The target was a bacterial arsenate reductase (glutaredoxin).

Target sequence: MQDIQIWHNQNCSKSQDAMALLDMKDIKAKVRNYLEDSPTKAELKDVLKKLNIKAKELIRDNEELYVTLDLENENDEEKLIDIMVQNPILIQRPIIIKGQKAVIARPIENLKELLNEF

Starting nanobody, numbered sequentially along the chain: QVQLVESGGGLVQAGGSLRLSCAASGLTSSIVGMAWFRRAPGKEREFVAAITFNLGLTYYADSVKGRFTISRDHAKNTVSLQMNSLRPEDTAVYYCAAVSARGFSGPSDASGYDYWGQGTRVTVSA

Structure prediction before any mutation:
């Protein structure tokens, strides 16, 4: 079976929904508690490639830091990645990684589509 | 198919406790999780709690966190809801629901649950 990893926040309802779906489908996933075990710059670049999005699209714009750091007006891809490395709370969750593909399970249908490609 | 039978409802004073039970029977081998929903008079059905059958992951509505506990009898397809520190706003008909993996969309999404019980009434007096 292909390795599946989830970047998980246990206090996030969408992240909890993804965990429940994986469990109910009997899919064993490696759980990354990314707020405690922060991603490296290389890992974040890899996940952005698998998601096929730009760094700003991965940033949670409802965080206080988004306004404090004026991220709406920051367009330097490398700077945005560095900011997420330094402040993992800014990284949108949950992220589910399967091989060379990844999704953000918002909505949960993104995860269902990823899993149905089995 | 699957039949779900709730029990344990009744009248209780605020601050009291009740324990609801839900027994699943019939073709139960495909059931991978169970949940409680409730409907207060004049309101839509709302999620209360859920439990998955593989890892036993539990989920709660914010309004009941810390007061209610869902659990599963390991030997049976039976789940219970321990309701402590009850409040008048907990007054509702409580429904047990069960899910196979096919329809599941998340623990709080009622539309994903395949089987439903008839409900048991809980009344919490002031």
């Amino acid at each position: 079976m292909q390795d599946i990893q989830i970047w998980h926040n246990q206090n996030c309802s969408k992240s909890q929904d993804a965990m429940a779906l994986l469990d109910m489908k009997d899919i064993k996933a490696k759980v990354r508690n990314y707020l405690e075990d922060s991603p490296t710059k290389a890992e974040l670049k890899d996940v952005l490639k698998k998601l096929n999005i730009k760094a700003k699209e991965l940033i949670r714009d409802n965080e206080e830091l988004y306004v404090t750091l004026d991220l709406e007006n920051e367009n330097d891809e490398e700077k945005l990645i560095d900011i997420m490395v330094q402040n993992p709370i800014l990284i949108q969750r949950p992220i589910i990684i399967k091989g060379q593909k990844a999704v953000i399970a918002r909505p949960i249908e993104n995860l269902k589509e990823l899993l149905n490609e089995f | 198919q699957v039949q779900l039978v709730e029990s344990g409802g009744g009248l209780v004073q605020a601050g009291g406790s009740l324990r609801l039970s839900c027994a699943a029977s019939g073709l139960t081998s495909s059931i991978v999780g169970m949940a409680w929903f409730r409907r207060a008079p004049g309101k839509e059905r709302e999620f209360v709690a859920a439990i998955t059958f593989n890892l036993g992951l539990t989920y709660y509505a914010d309004s009941v966190k810390g007061r209610f506990t869902i659990s599963r009898d390991h030997a049976k397809n039976t789940v219970s809801l321990q309701m402590n520190s009850l409040r008048p706003e907990d007054t509702a008909v409580y429904y047990c629901a069960a899910v196979s993996a096919r329809g599941f969309s998340g623990p709080s999404d009622a539309s994903g649950y395949d089987y439903w019980g008839q409900g048991t009434r809980v009344t919490v007096s002031a």

Every structure and outcome described here was computed, and none was confirmed by experiment.

## Mutant 1: V32T

Per the model, V32T in the binder's CDR1 probably enhanced recognition of the target. The starting nanobody had no reliable binding pose, whereas the mutant settled with T32 against target M24. Threonine has nearly the shape of valine, with a hydroxyl in place of one methyl, but without an earlier pose to compare, the source of the gain was unclear. The mutant became the parent, the design on which further mutations were made.

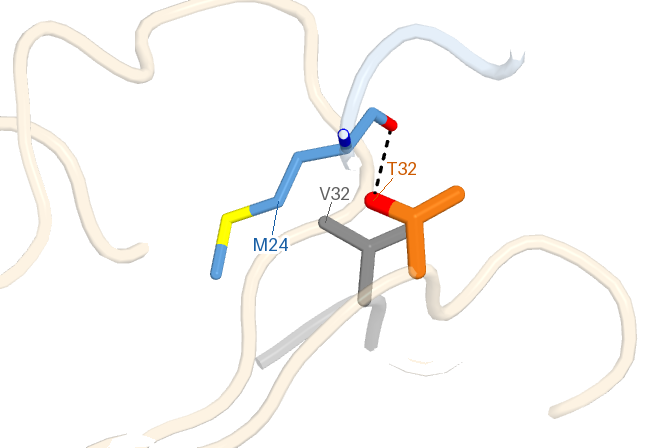
V32T beside target M24, with the old side chain in gray, the new one in orange and the target in blue. Each close-up shows one of several predicted models, with close polar atoms joined by dashes; the text goes by what most predictions agree on, which may be fewer bonds.

## Mutant 2: L55R

For predicted binding, L55R in CDR2 was harmful. L55 had rested against target D23 and hydrogen-bonded to it through the backbone. Arginine kept both interactions and added a salt bridge to D23, while binder S105 lost a hydrogen bond to target K112. The salt bridge may not have repaid the cost of desolvating and ordering a long, charged side chain. Leucine was retained.

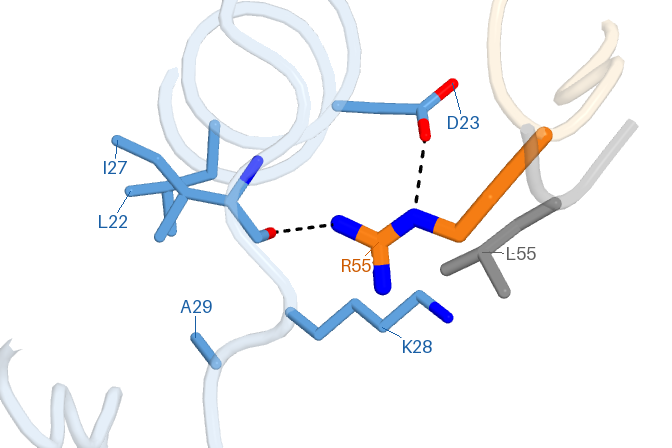
L55R with target D23 and the nearby L22, I27, K28 and A29.

## Mutant 3: G103S

When G103S was introduced into CDR3, the computed verdict for binding was improvement. Glycine and serine alike only grazed target K112, and two hydrogen bonds disappeared, from binder N54 to target D26 and from binder S105 to target K112. The contacts therefore did not explain the gain, although serine may have steadied the loop by restricting its backbone. This mutant, carrying V32T and G103S, became the parent.

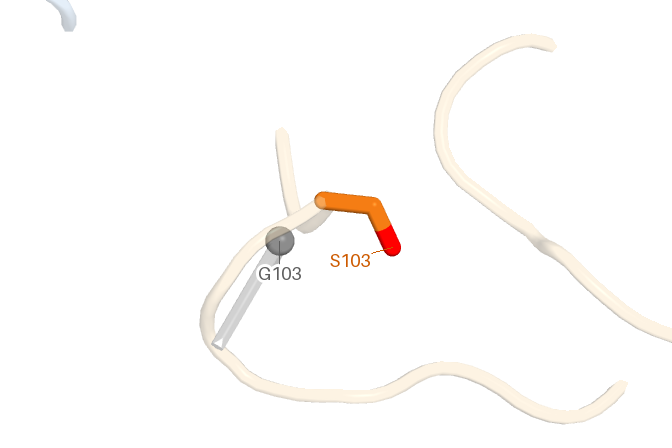
G103S in the binder, with no target residue near enough to be drawn.

## Mutant 4: F104I

In terms of predicted binding, F104I in CDR3 made the nanobody far inferior to the parent. The ring of F104 had covered target A20, L21 and M24, a nonpolar patch on a helix, while its backbone hydrogen-bonded to target K112. With isoleucine, the binder could no longer be placed with confidence. Hydrophobicity alone seemed insufficient, perhaps because a shorter, β-branched side chain fitted the patch poorly. F104 was kept.

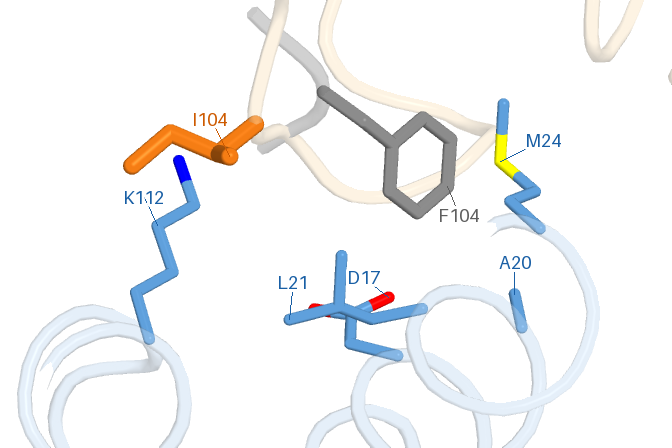
F104I laid onto the parent's pose, with target D17, A20, L21, M24 and K112.

## Mutant 5: L57F

For the L57F mutant, binding was expected to be much weaker than the parent's. L57, in CDR2, had lain against target D23, and its replacement left no dependable pose. A rigid aromatic ring may have been too bulky for the space that leucine occupied beside the helix. The mutation was discarded.

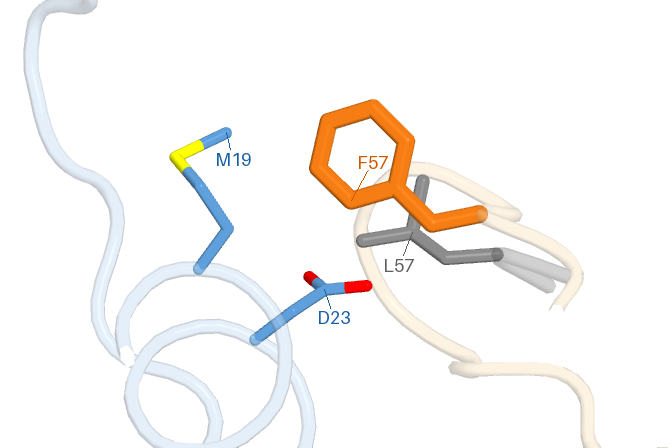
L57F with target M19 and D23.

## Mutant 6: P107G

Under P107G in CDR3, modelled binding was far worse. Proline had made contact with target D17 and A20, but the glycine mutant found no well-defined position on the target. Glycine removes both the packing surface and the backbone restraint of the proline ring, and either loss could have contributed. The parent was unchanged.

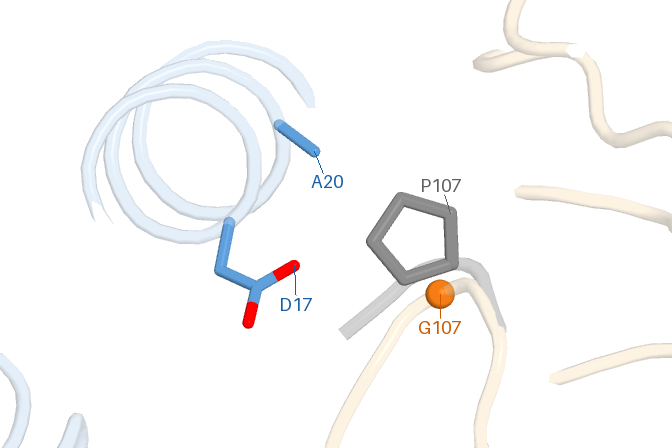
P107G superimposed on the parent's pose, with target D17 and A20.

## Mutant 7: F53K

According to the model, F53K in CDR2 probably impaired recognition severely. F53 had only brushed target D23, yet with lysine no convincing complex emerged. So marginal a contact did not account for the loss. The ring may instead have supported the shape of its own loop, a role for which a flexible, charged chain is poorly suited. Phenylalanine stayed.

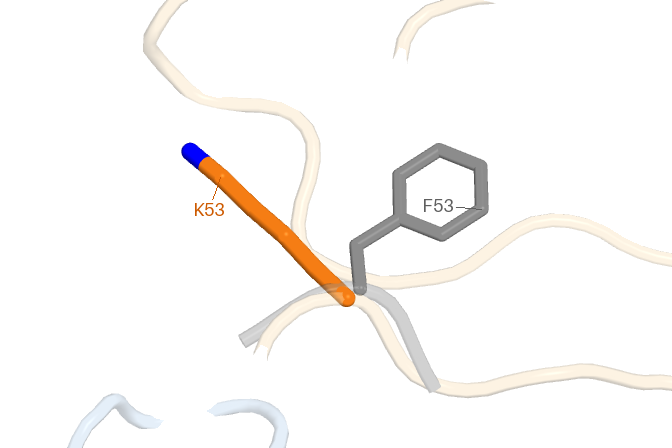
F53K in the binder, with no target residue close enough to appear.

## Mutant 8: P107I

For binding to the target, P107I was predicted to be highly beneficial. Isoleucine preserved proline's contacts with target D17 and A20, reached target Q16 as well, and formed a backbone hydrogen bond to D17. Unlike proline, it has an amide hydrogen to donate. Glycine has one too and had fared badly, so the bulk or stiffness of isoleucine probably mattered.

Elsewhere, binder T52 came against target D23, binder N54 exchanged its packing on D23 for a backbone hydrogen bond, and binder R102 gained a backbone hydrogen bond to target K112. P107I joined V32T and G103S in the new parent.

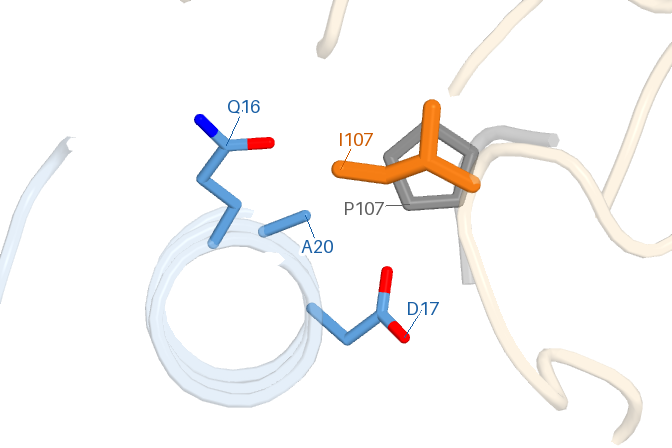
P107I with target Q16, D17 and A20.

## Mutant 9: Y59N

With Y59N in CDR2, the computed verdict was a large impairment of binding. Tyrosine had lain across target Q16 and A20, whereas asparagine scarcely reached Q16. Three recently acquired interactions also vanished: the packing of binder I107 on target Q16, the packing of binder T52 on target D23, and the backbone hydrogen bond from binder N54 to D23. The small polar side chain thus appeared to disturb the fit of both loops. Y59 was retained.

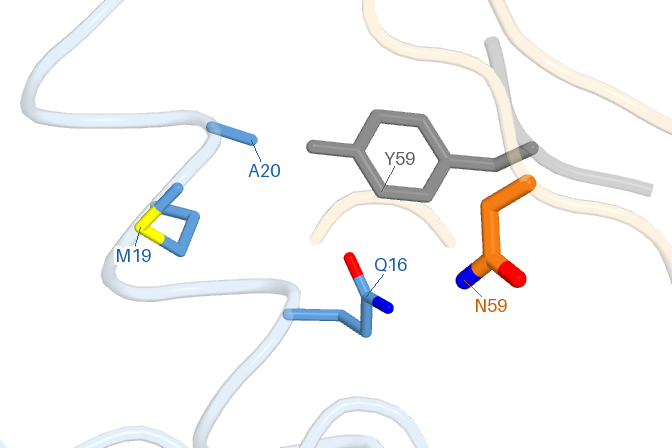
Y59N with target Q16, M19 and A20.

## Mutant 10: T32V

In terms of modelled binding, the reversion T32V left the nanobody about on par with the parent. Valine met target M24 just as threonine had. Binder N54 traded its backbone hydrogen bond to target D23 for packing on that residue and other hydrogen bonds to D23 and D26, while binder T52 and A101 lost their packing on target D23 and M24, respectively. These shifts may have cancelled out. Whatever threonine had contributed at the start seemed dispensable with S103 and I107 present, but the parent kept T32.

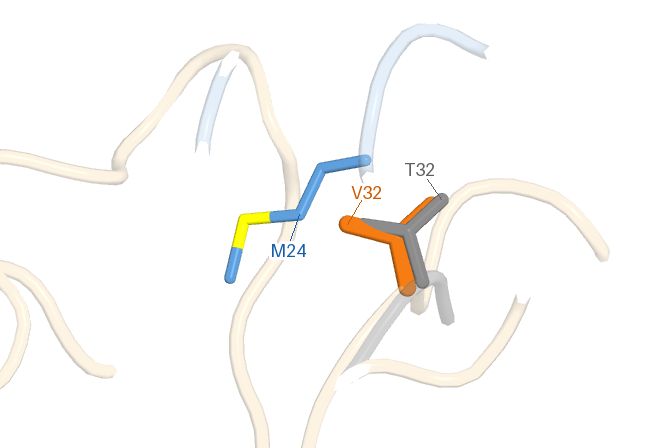
T32V beside target M24.

## Mutant 11: S105G

The S105G mutant was expected to bind far more weakly than the parent. S105, in CDR3, had made only glancing contact with target I108, and glycine was similarly peripheral to target L21 and I108. The contacts offered no explanation. One possibility was that a freer backbone loosened the segment carrying binder F104 and I107. Serine was kept.

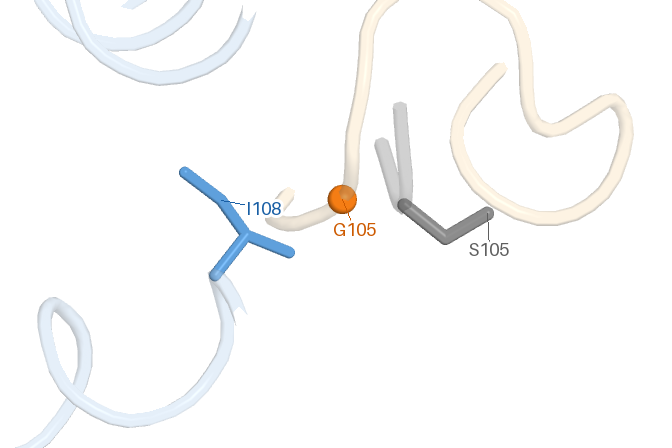
S105G with target I108.

## Mutant 12: F104E

Under F104E, predicted binding was much worse. In this parent, the ring of F104 spanned target D17, A20, L21 and M24, and with glutamate the binder had no credible pose. A carboxylate here would have had to shed water against a largely nonpolar surface, close to the acidic D17, which probably made it a poor match. The mutation was not carried forward.

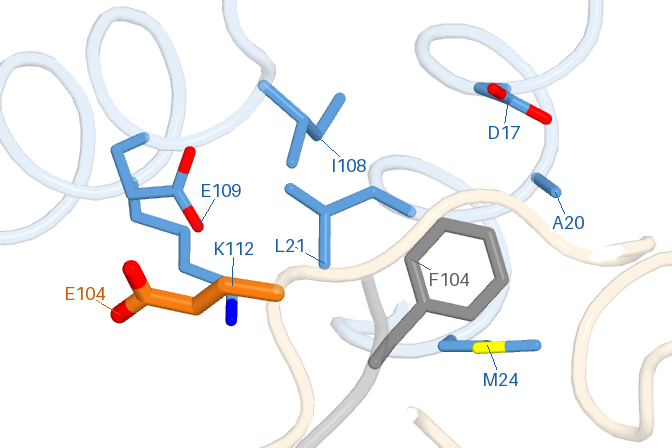
F104E laid onto the parent's pose, with target D17, A20, L21, M24, I108, E109 and K112.

## Mutant 13: F104L

Per the model, F104L probably impaired recognition of the target. Leucine held on to target L21 and M24 and kept the backbone hydrogen bond to target K112, but it no longer reached D17 or A20. New contacts from binder N54 to target D23 and from binder A101 to target K25 did not compensate. Leucine preserved a pose where its isomer isoleucine, in an earlier parent, had not, suggesting that shape mattered along with size. Phenylalanine, with its broader coverage, remained.

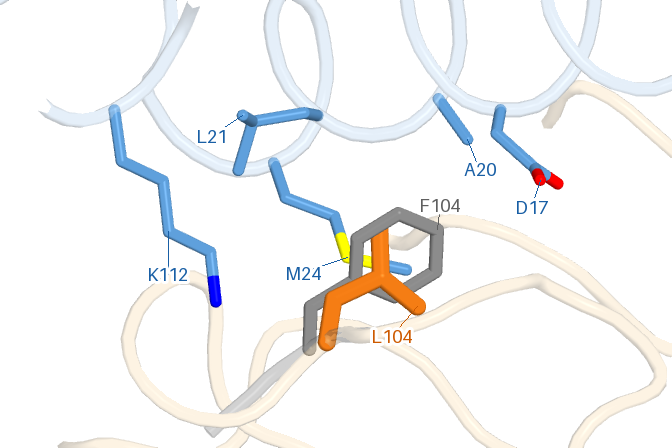
F104L with target D17, A20, L21, M24 and K112.

## Mutant 14: T52Q

For computed binding, T52Q in CDR2 was detrimental. T52 had nestled among target A20, D23 and M24 and hydrogen-bonded to D23. Glutamine touched the same three residues but lost the hydrogen bond, and binder F104 gained a contact with target I108. The short threonine probably held its hydroxyl at a distance from the aspartate that a longer amide could not reproduce. The parent kept T52.

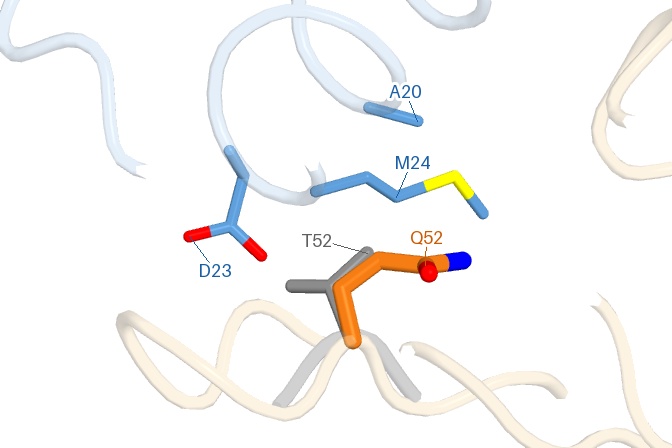
T52Q with target A20, D23 and M24.

## Mutant 15: Y59G

When Y59G was introduced, the predicted result was impaired binding. Glycine gave up the tyrosine's packing on target Q16 and A20 and made no lasting contact of its own. The penalty was nevertheless smaller than for Y59N, and the neighboring interactions survived. Losing the ring probably cost something in both mutants, with asparagine causing a further disturbance. Tyrosine was again retained.

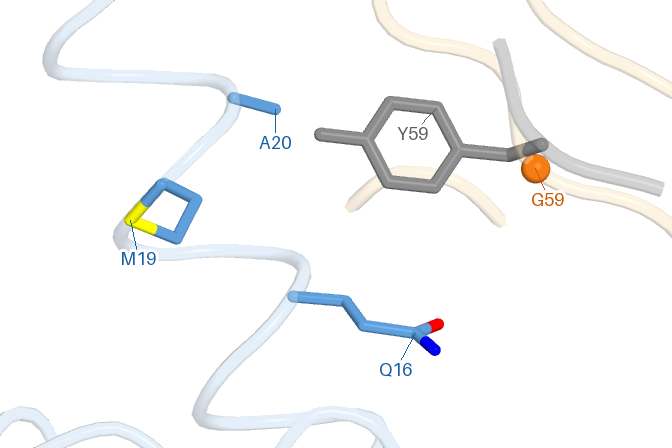
Y59G with target Q16, M19 and A20.

## Mutant 16: T52E

In terms of expected binding, T52E made the nanobody far inferior to the parent. Glutamate lost threonine's hydrogen bond to target D23 and its contact with target A20. It still touched D23 and M24, but placed a negative charge beside the aspartate. Binder N54 and L55 lost their backbone hydrogen bonds to D23 and binder L57 lost its packing there, although N54 gained packing on D23 and other hydrogen bonds to target D23 and D26. Since the similarly sized glutamine had done less harm, charge repulsion was the likely additional cost. The mutation was discarded.

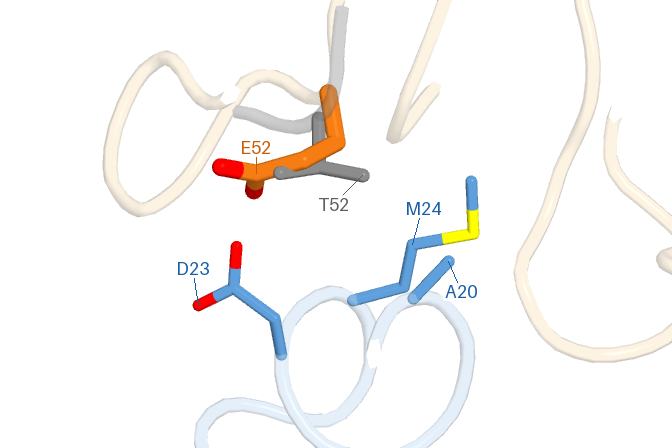
T52E with target A20, D23 and M24.

## The final design

The best design was mutant 8, which combined V32T, G103S and P107I. It had a confidently modelled interface and was predicted to bind far better than the starting nanobody.

Final sequence: QVQLVESGGGLVQAGGSLRLSCAASGLTSSITGMAWFRRAPGKEREFVAAITFNLGLTYYADSVKGRFTISRDHAKNTVSLQMNSLRPEDTAVYYCAAVSARSFSGISDASGYDYWGQGTRVTVSA

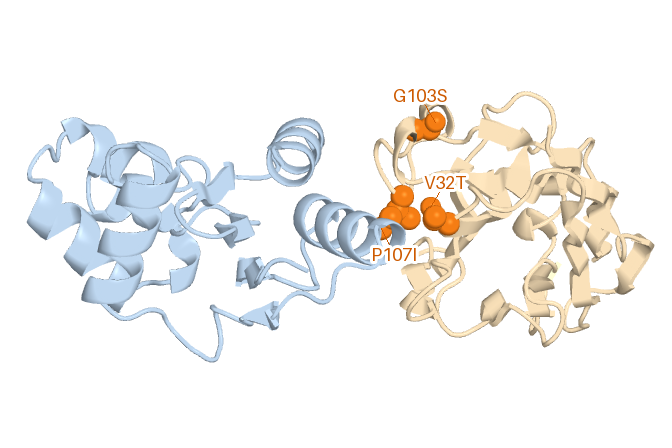
The final complex, with the target in pale blue, the binder in pale orange and the side chains changed from the start as orange spheres.

## What the target asked of a binder

The predictions favored a binder that covered the target's helical face from Q16 to M24 with large, mostly nonpolar side chains. On the binder, this meant phenylalanine at 104 over target D17, A20, L21 and M24, isoleucine at 107 against Q16, D17 and A20, and tyrosine at 59 on Q16 and A20. Binder V99, A101 and T32 surrounded target M24, with valine serving about as well at 32 in the final background.

Polar recognition centered on target D23. The predictions favored a short hydrogen-bond donor, threonine, at binder position 52, supported by backbone hydrogen bonds from N54 and L55 and by leucine packing at 55 and 57. In CDR3, the backbones of R102 and F104 held target K112, and that of I107 held target D17.

The predictions disfavored acidic side chains at binder positions 52 and 104, a longer one at 52, smaller ones at 59 and 104, arginine at 55 and phenylalanine at 57. They also favored keeping F53 and avoiding glycine at 103, 105 and 107. Positions 53, 103 and 105 hardly met the target, which suggested that residues shaping a loop deserved as much care as those making its contacts.